# Mutations at the interface of a minibinder with LexA

The target is the LexA repressor of Enterobacteriaceae.

Target sequence: MEYSVEDARQMFNGRKQEQIRIINVRGDSMSGTIEPGDLLFVDISVQHFDGDGIYAFIYDDTSHVKRLQKMKDKLLVISDNPTYRPWEPIEKEEMNKIFVFGKVIGSMPQTYRKHG

Starting minibinder sequence: GIDQEKVIKEVMKKFRETKEKGEEFSKSLEVVGEKNGEIKPAKVDLFYPKERLNKMTDEDKEDFLRRLLDVIEVLFQ

This is the structural model for those sequences.
Amino acid sequence: MEYSVEDARQMFNGRKQEQIRIINVRGDSMSGTIEPGDLLFVDISVQHFDGDGIYAFIYDDTSHVKRLQKMKDKLLVISDNPTYRPWEPIEKEEMNKIFVFGKVIGSMPQTYRKHG
Amino acid sequence: GIDQEKVIKEVMKKFRETKEKGEEFSKSLEVVGEKNGEIKPAKVDLFYPKERLNKMTDEDKEDFLRRLLDVIEVLFQ
């Protein structure tokens, strides 16, 4: 618990509570980085692509948590779980189809007791 | 700060009610804290599939809530 609080201070870095929404991870597409059941701390003041990182967003009426990376005129949508294929890059003209909910600034396990 | 014991008591009640119904836990919560004399909420979406909820002891759930509330409390300091 002690290291969690110090990590939280660094993560929040002066952000106000109204900037933060805490949501859970339901899928495994970001496994290796964020595991199913983890809680995400999301900066919801970030409502557009604001540099490479992990984002919560809506595309085609479906919620997603993925790594977004800008590459020239394209936006890459990457699952950190290598068993998932990357999306076709999103062209500049189609970037308005992504509705960013916020930028993921950190995560914590929802539980880590595992009884085999 | 946050009245953690009050929050834990309230959420544990919801966990038990959900478990009694045999349902998954999927709730949006407002964790209320005080900063500089002002009362402010932090919004939390918790999800526990039925299988995971059934496997957790009350101690497991309380330990999780304490960890979460310790982190959230940073926003109210």
């Amino acid at each position: 618990m002690e290291y969690s609080v110090e990590d939280a201070r660094q993560m929040f870095n002066g952000r106000k509570q109204e900037q933060i929404r805490i949501i859970n991870v339901r899928g495994d597409s970001m496994s290796g980085t964020i595991e199913p059941g983890d809680l995400l701390f999301v900066d919801i003041s970030v409502q557009h692509f604001d540099g490479d990182g992990i984002y919560a967003f809506i595309y085609d009426d479906t919620s997603h948590v993925k790594r977004l990376q800008k590459m020239k005129d394209k936006l890459l949508v990457i699952s950190d779980n290598p068993t998932y294929r990357p999306w076709e890059p999103i062209e500049k003209e189609e970037m308005n189809k992504i509705f960013v909910f916020g930028k993921v600034i950190g995560s914590m396990p929802q539980t880590y007791r595992k009884h085999g | 700060g946050i009245d953690q014991e009050k929050v834990i008591k309230e959420v544990m009640k919801k966990f038990r009610e959900t478990k009694e119904k045999g349902e998954e836990f999927s709730k949006s919560l407002e964790v209320v804290g005080e900063k500089n004399g002002e009362i402010k909420p932090a919004k939390v979406d918790l999800f526990y599939p039925k299988e995971r909820l059934n496997k957790m002891t009350d101690e497991d759930k309380e330990d999780f809530l304490r960890r979460l509330l310790d982190v959230i409390e940073v926003l109210f300091q």

All structures and binding outcomes described here are computed, not measured.

## The strand pairing and the helix beside it

The first variant, K43->E + D45->F, is less likely to bind, by the model, than the starting design, which remains the parent sequence. Both positions lie on binder strand 2, which pairs with the target backbone at I22. E43 gains a salt bridge to target R21, while F45 gives up the one made by D45 and adds a backbone hydrogen bond to target N24. Binder S26 also loses its hydrogen bond to target R26. An acid at 43 apparently cannot make up for these losses.

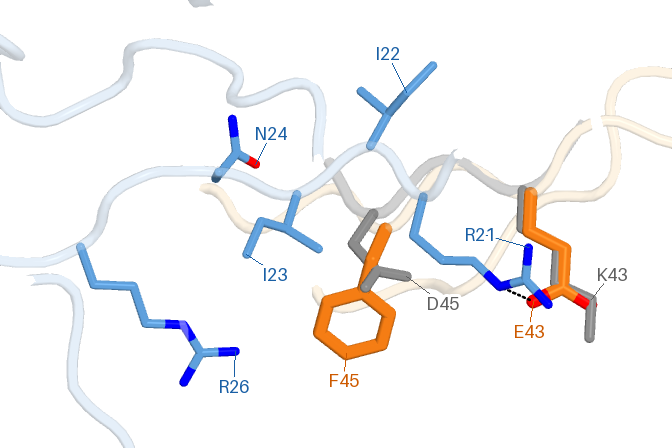
K43->E + D45->F beside target R21, I22, I23, N24 and R26, with old side chains gray, new ones orange and target residues blue. Dashes in these pictures mark polar contacts in a single prediction; the text follows the consensus of the predictions, so the two can differ.

With K43->E + F47->L + V74->Y, the modelled interaction gets much weaker. In the parent sequence, F47 on strand 2 lies against target N24 and R26, and V74 on helix 3 meets target A8, R9 and F12. The variant cannot be placed reliably, so its contacts are unknown, though tyrosine may be too bulky for the valine's site.

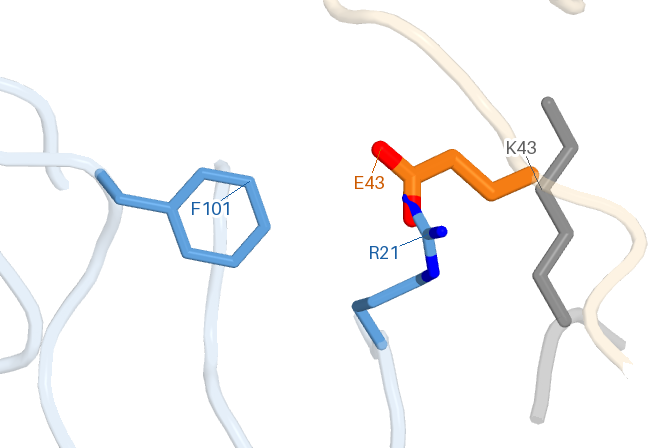
K43->E near target R21 and F101, with the variant laid onto the earlier design's pose.

F47->L + D60->P + L75->Y is expected to reduce affinity greatly. On helix 3, the mutations remove the acid that pairs with target R113 and enlarge a leucine seated among target F12, Q17 and I20. No dependable binding geometry emerges. Crowding at 75 or strain from proline could contribute, as could the loss of the ring at 47.

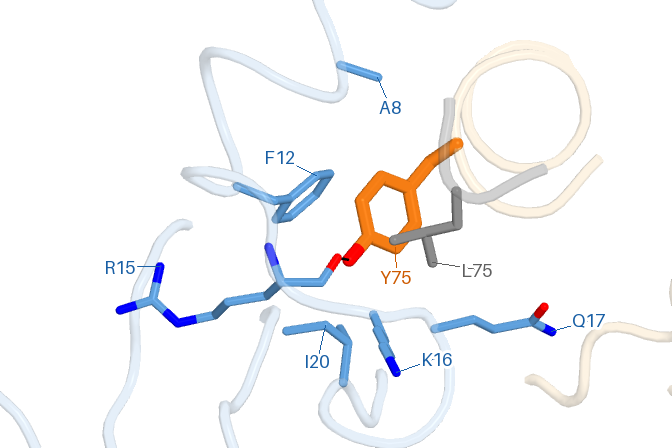
L75->Y with surrounding target residues, including F12, Q17 and I20.

By the model, L46->F + F47->N + Y48->V is far less likely to bind. At this end of strand 2, L46 rests on target L39 and Y48 on target Q110, whereas F46 and V48 only graze them. N47 hydrogen-bonds through the backbone to target N24 and Q110 but lacks the ring's packing against N24 and R26. Polar contacts seem a poor substitute for close packing here.

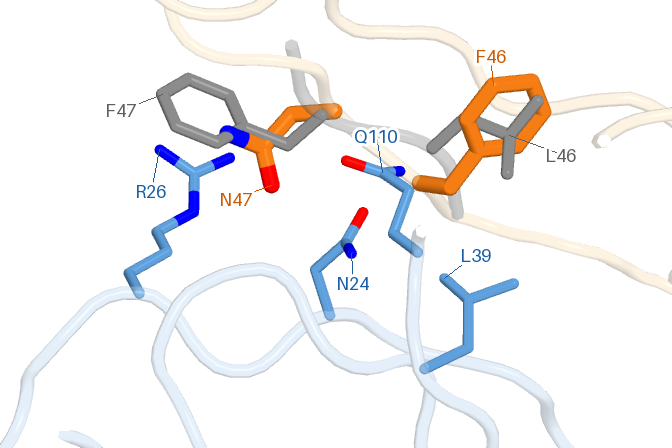
L46->F + F47->N beside target N24, R26, L39 and Q110.

The modelled interaction weakens sharply with L75->R + F76->G. These positions close helix 3, where L75 contacts target F12, Q17 and I20, and F76 leans on Q17. The variant's placement is uncertain. Arginine brings a charge to a largely nonpolar site, and glycine removes a ring and favors helices poorly, so either could be responsible.

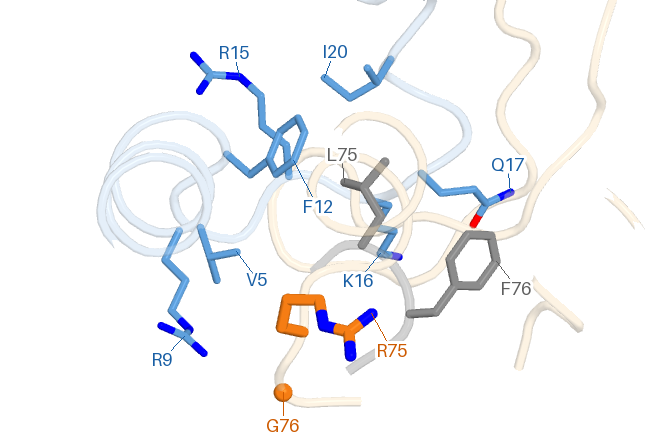
L75->R + F76->G near target F12, Q17 and I20, with the variant laid onto the earlier design's pose.

For L46->F + D63->P, a large reduction in affinity is expected. Phenylalanine again only brushes target L39, which suggests that leucine's branched shape fits better. Binder position 63 has no lasting target contact before or after, but a proline there may distort helix 3. Binder S26 also loses its hydrogen bond to target R26.

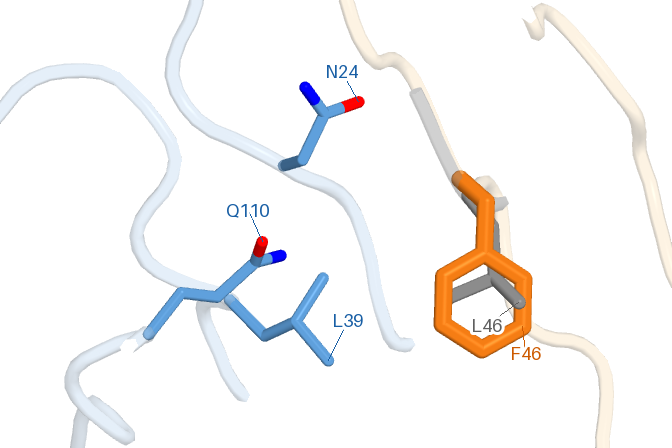
L46->F beside target N24, L39 and Q110.

## Strand 2 along target Q17 to N24

K40->L + A42->V is expected to enhance affinity, and this variant becomes the parent sequence. L40 lies against target Q17 as the lysine did, and V42 now reaches Q17, where alanine made no steady contact. Binder L68 also gains contact with target F41. Valine suits a strand and adds nonpolar surface, a plausible source of the gain, although neither mutation is tested alone.

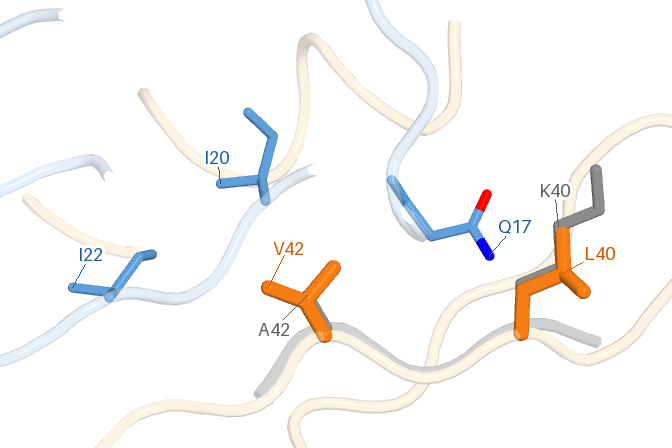
K40->L + A42->V beside target Q17, I20 and I22.

Relative to the new parent sequence, D45->Y + L75->M makes the modelled interaction weaker. Y45 keeps the backbone hydrogen bonds to target I22 and N24 and lies against R21 and I23, but cannot form the salt bridge to R21. M75 touches the same target residues as leucine. The missing charge pair is therefore the likelier cause, consistent with the earlier F45 variant.

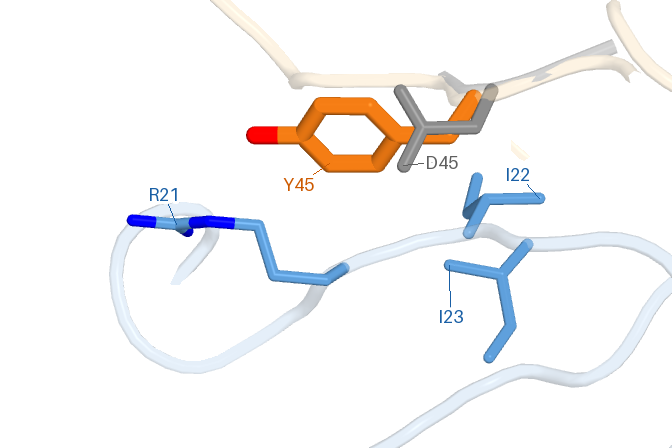
D45->Y beside target R21, I22 and I23.

The variant D45->P + E59->D is less likely to bind, by the model. Proline has neither a charge for target R21 nor an amide hydrogen for strand pairing, and the backbone bonds from binder positions 43 and 45 to target I22 disappear. Binder L40 also leaves target Q17. Position 59 on helix 3 makes no regular contact in either form, which points to the proline.

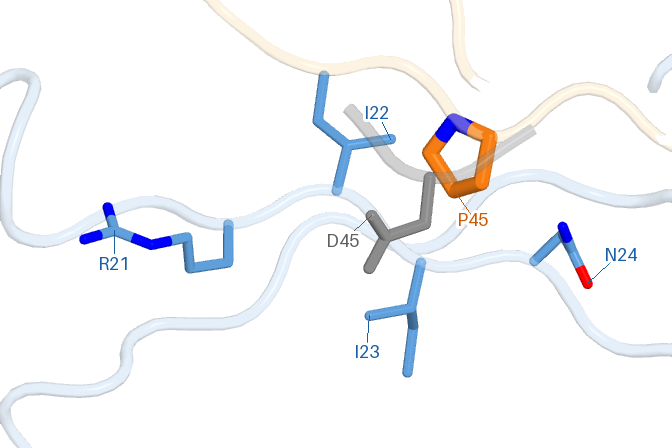
D45->P beside target R21, I22, I23 and N24.

## The surface around target I22, L39 and M108

Affinity is expected to fall steeply with S26->E + V44->W + R67->F. In the parent sequence, S26 on strand 1 lightly touches target R26, V44 on strand 2 sits on target I22, and R67 on helix 3 lies against target M108. The variant has no trustworthy placement. Tryptophan may overfill the valine's space, but the mutations cannot be separated.

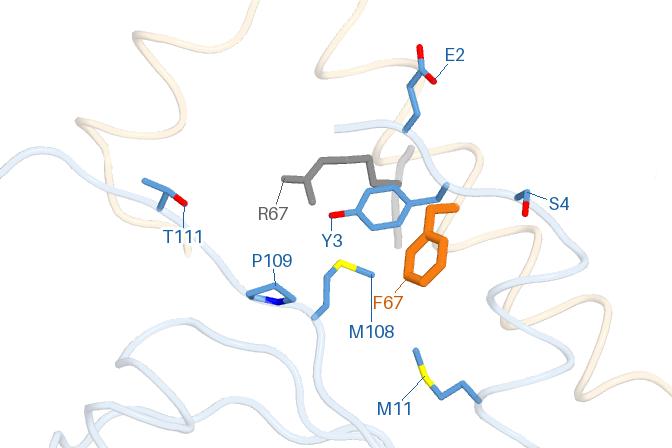
R67->F with nearby target residues, including Y3, M11, M108 and P109.

D45->P + F64->L + L75->Y leaves the binder much less likely to bind, by the model. F64 on helix 3 normally spans target L39, M108 and Q110, and leucine offers less surface to cover them. The other mutations have already appeared in variants predicted to be weaker. With no settled complex to inspect, combined damage to strand and helix contacts is only an inference.

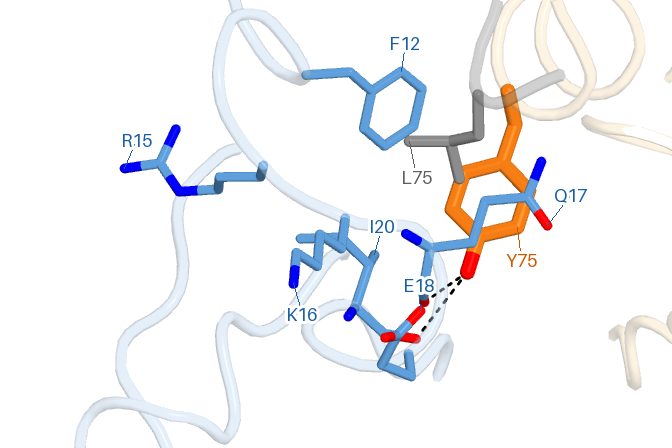
L75->Y among target F12, R15, K16, Q17, E18 and I20.

With L46->N + Y48->T, the modelled interaction becomes far weaker. Small polar side chains replace those that rest on target L39 and Q110, and the model cannot position the variant with confidence. Together with the F46 variants, this suggests that the end of strand 2 needs nonpolar surface of a particular shape.

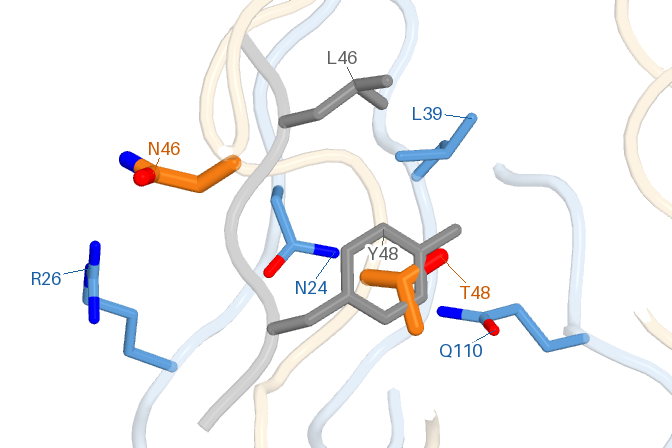
L46->N + Y48->T beside target N24, R26, L39 and Q110.

## The target helices around F12 and Q17

P41->S + D60->W + V74->M leaves expected affinity about the same, and the parent sequence is kept. On strand 2, S41 skims target Q17 as proline did. W60 trades a glancing contact with target Y112 for packing on Q110, while M74 keeps target A8 and F12 and exchanges R9 for V5. Binder L46 and F76 lose their contacts with target L39 and Q17, respectively, so gains and losses may cancel.

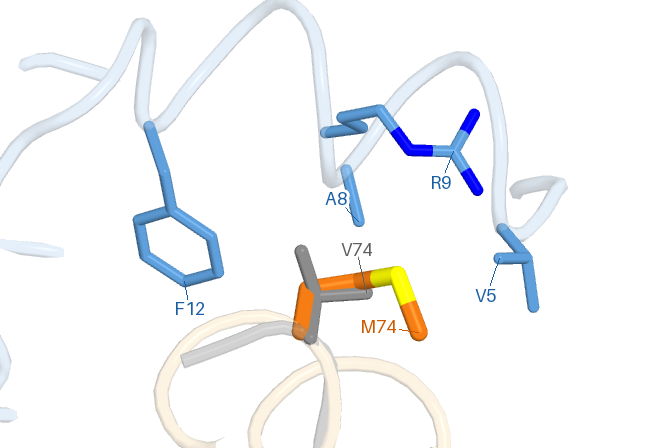
V74->M beside target V5, A8, R9 and F12.

By the model, L40->R + I72->M is about as likely to bind as the parent sequence, and it is not carried forward. R40 still lies along target Q17 and adds a hydrogen bond to it, while M72 on helix 3 preserves the contact with target I22. This tolerance of arginine hints that the earlier gain owes more to V42 than to removing the charge at 40.

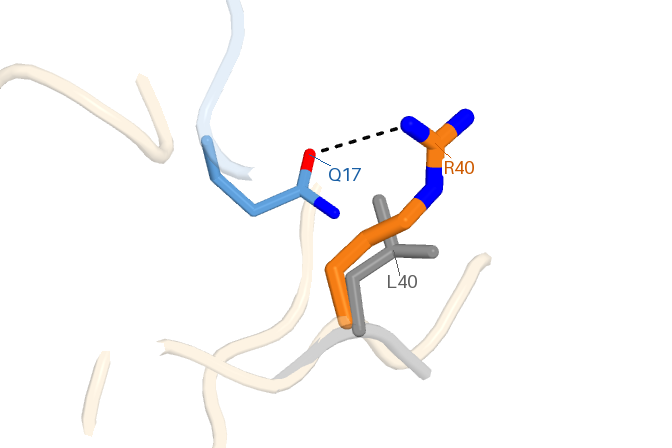
L40->R beside target Q17.

P41->H + V74->Q is expected to reduce affinity markedly. The binder shifts, with H41 making backbone hydrogen bonds to target E18 and I20 and touching Q19. Q74 loses the valine's hold on target A8, R9 and F12, binder L40 and V42 leave target Q17, and binder D45 loses its backbone bond to target N24. Both the altered strand pairing and a polar residue at a nonpolar site may contribute.

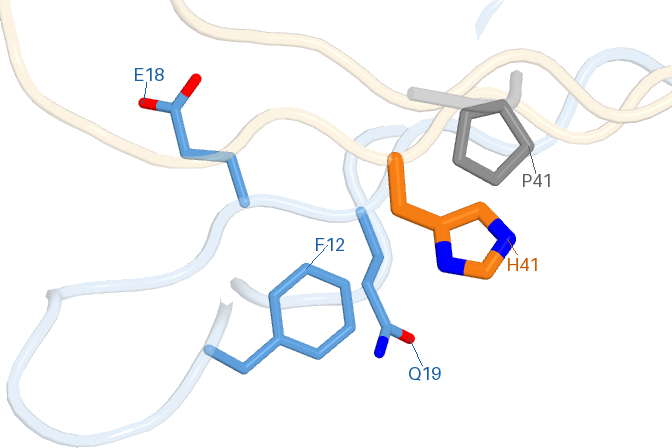
P41->H near target F12, E18 and Q19, with the old binder laid onto the new pose.

## The target segment from M108 to Y112

With F47->Y + M56->Y + F64->Y, the modelled interaction gets stronger, and the variant becomes the parent sequence. Y47 retains the contacts with target N24 and R26, and Y56, in a binder loop, lies against target Y112 as methionine did. Y64 still covers target L39, M108 and Q110 and adds a hydrogen bond to the M108 backbone. That bond, gained without losing the ring's packing, is a plausible explanation, but no variant isolates it.

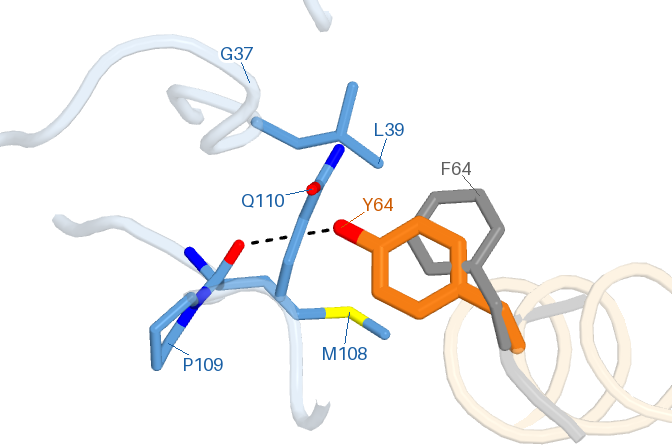
F64->Y beside target G37, L39, M108, P109 and Q110.

## The whole interface

The best design carries K40->L + A42->V + F47->Y + M56->Y + F64->Y. By the model, it is far more likely to bind than the starting design, and its interface is predicted with confidence.

Final sequence: GIDQEKVIKEVMKKFRETKEKGEEFSKSLEVVGEKNGEILPVKVDLYYPKERLNKYTDEDKEDYLRRLLDVIEVLFQ

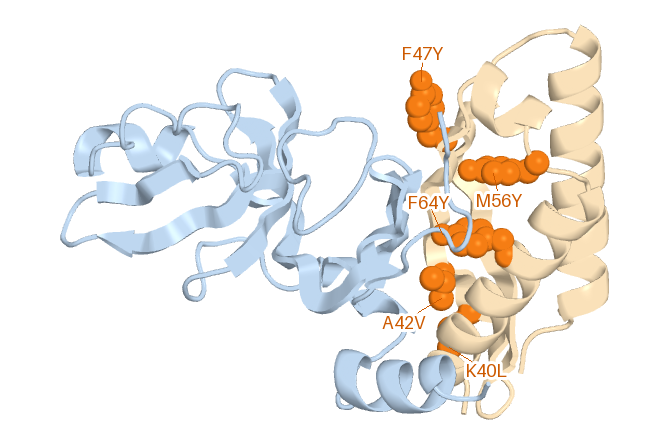
The whole final complex, with the target pale blue, the binder pale orange and side chains that differ from the start as orange spheres.

The predictions favor a binder that pairs a strand with target I22 to N24 and lays a nonpolar helix face across target F12, L39, F41 and M108. Because every variant combines mutations, preferences at single positions are inferred.

On the binder strand, they favor valine at 42 and 44 against target Q17 and I22, aspartate at 45 opposite target R21, leucine at 46, and an aromatic ring at 47 against target N24 and R26. Tyrosine suits loop position 56 and helix position 64, where it combines packing with a hydrogen bond. Binder positions 68, 71, 72, 74 and 75 carry the helix contact with aliphatic side chains. Methionine appears tolerated at 72 and 74, as does arginine at 40.

The predictions disfavor variants that remove the acid at 45, put proline at 45, 60 or 63, or replace the leucines at 46 and 75 with aromatic or polar residues. Large rings at 44 or 74, and glutamine at 74, also appear only in variants predicted to bind much more weakly.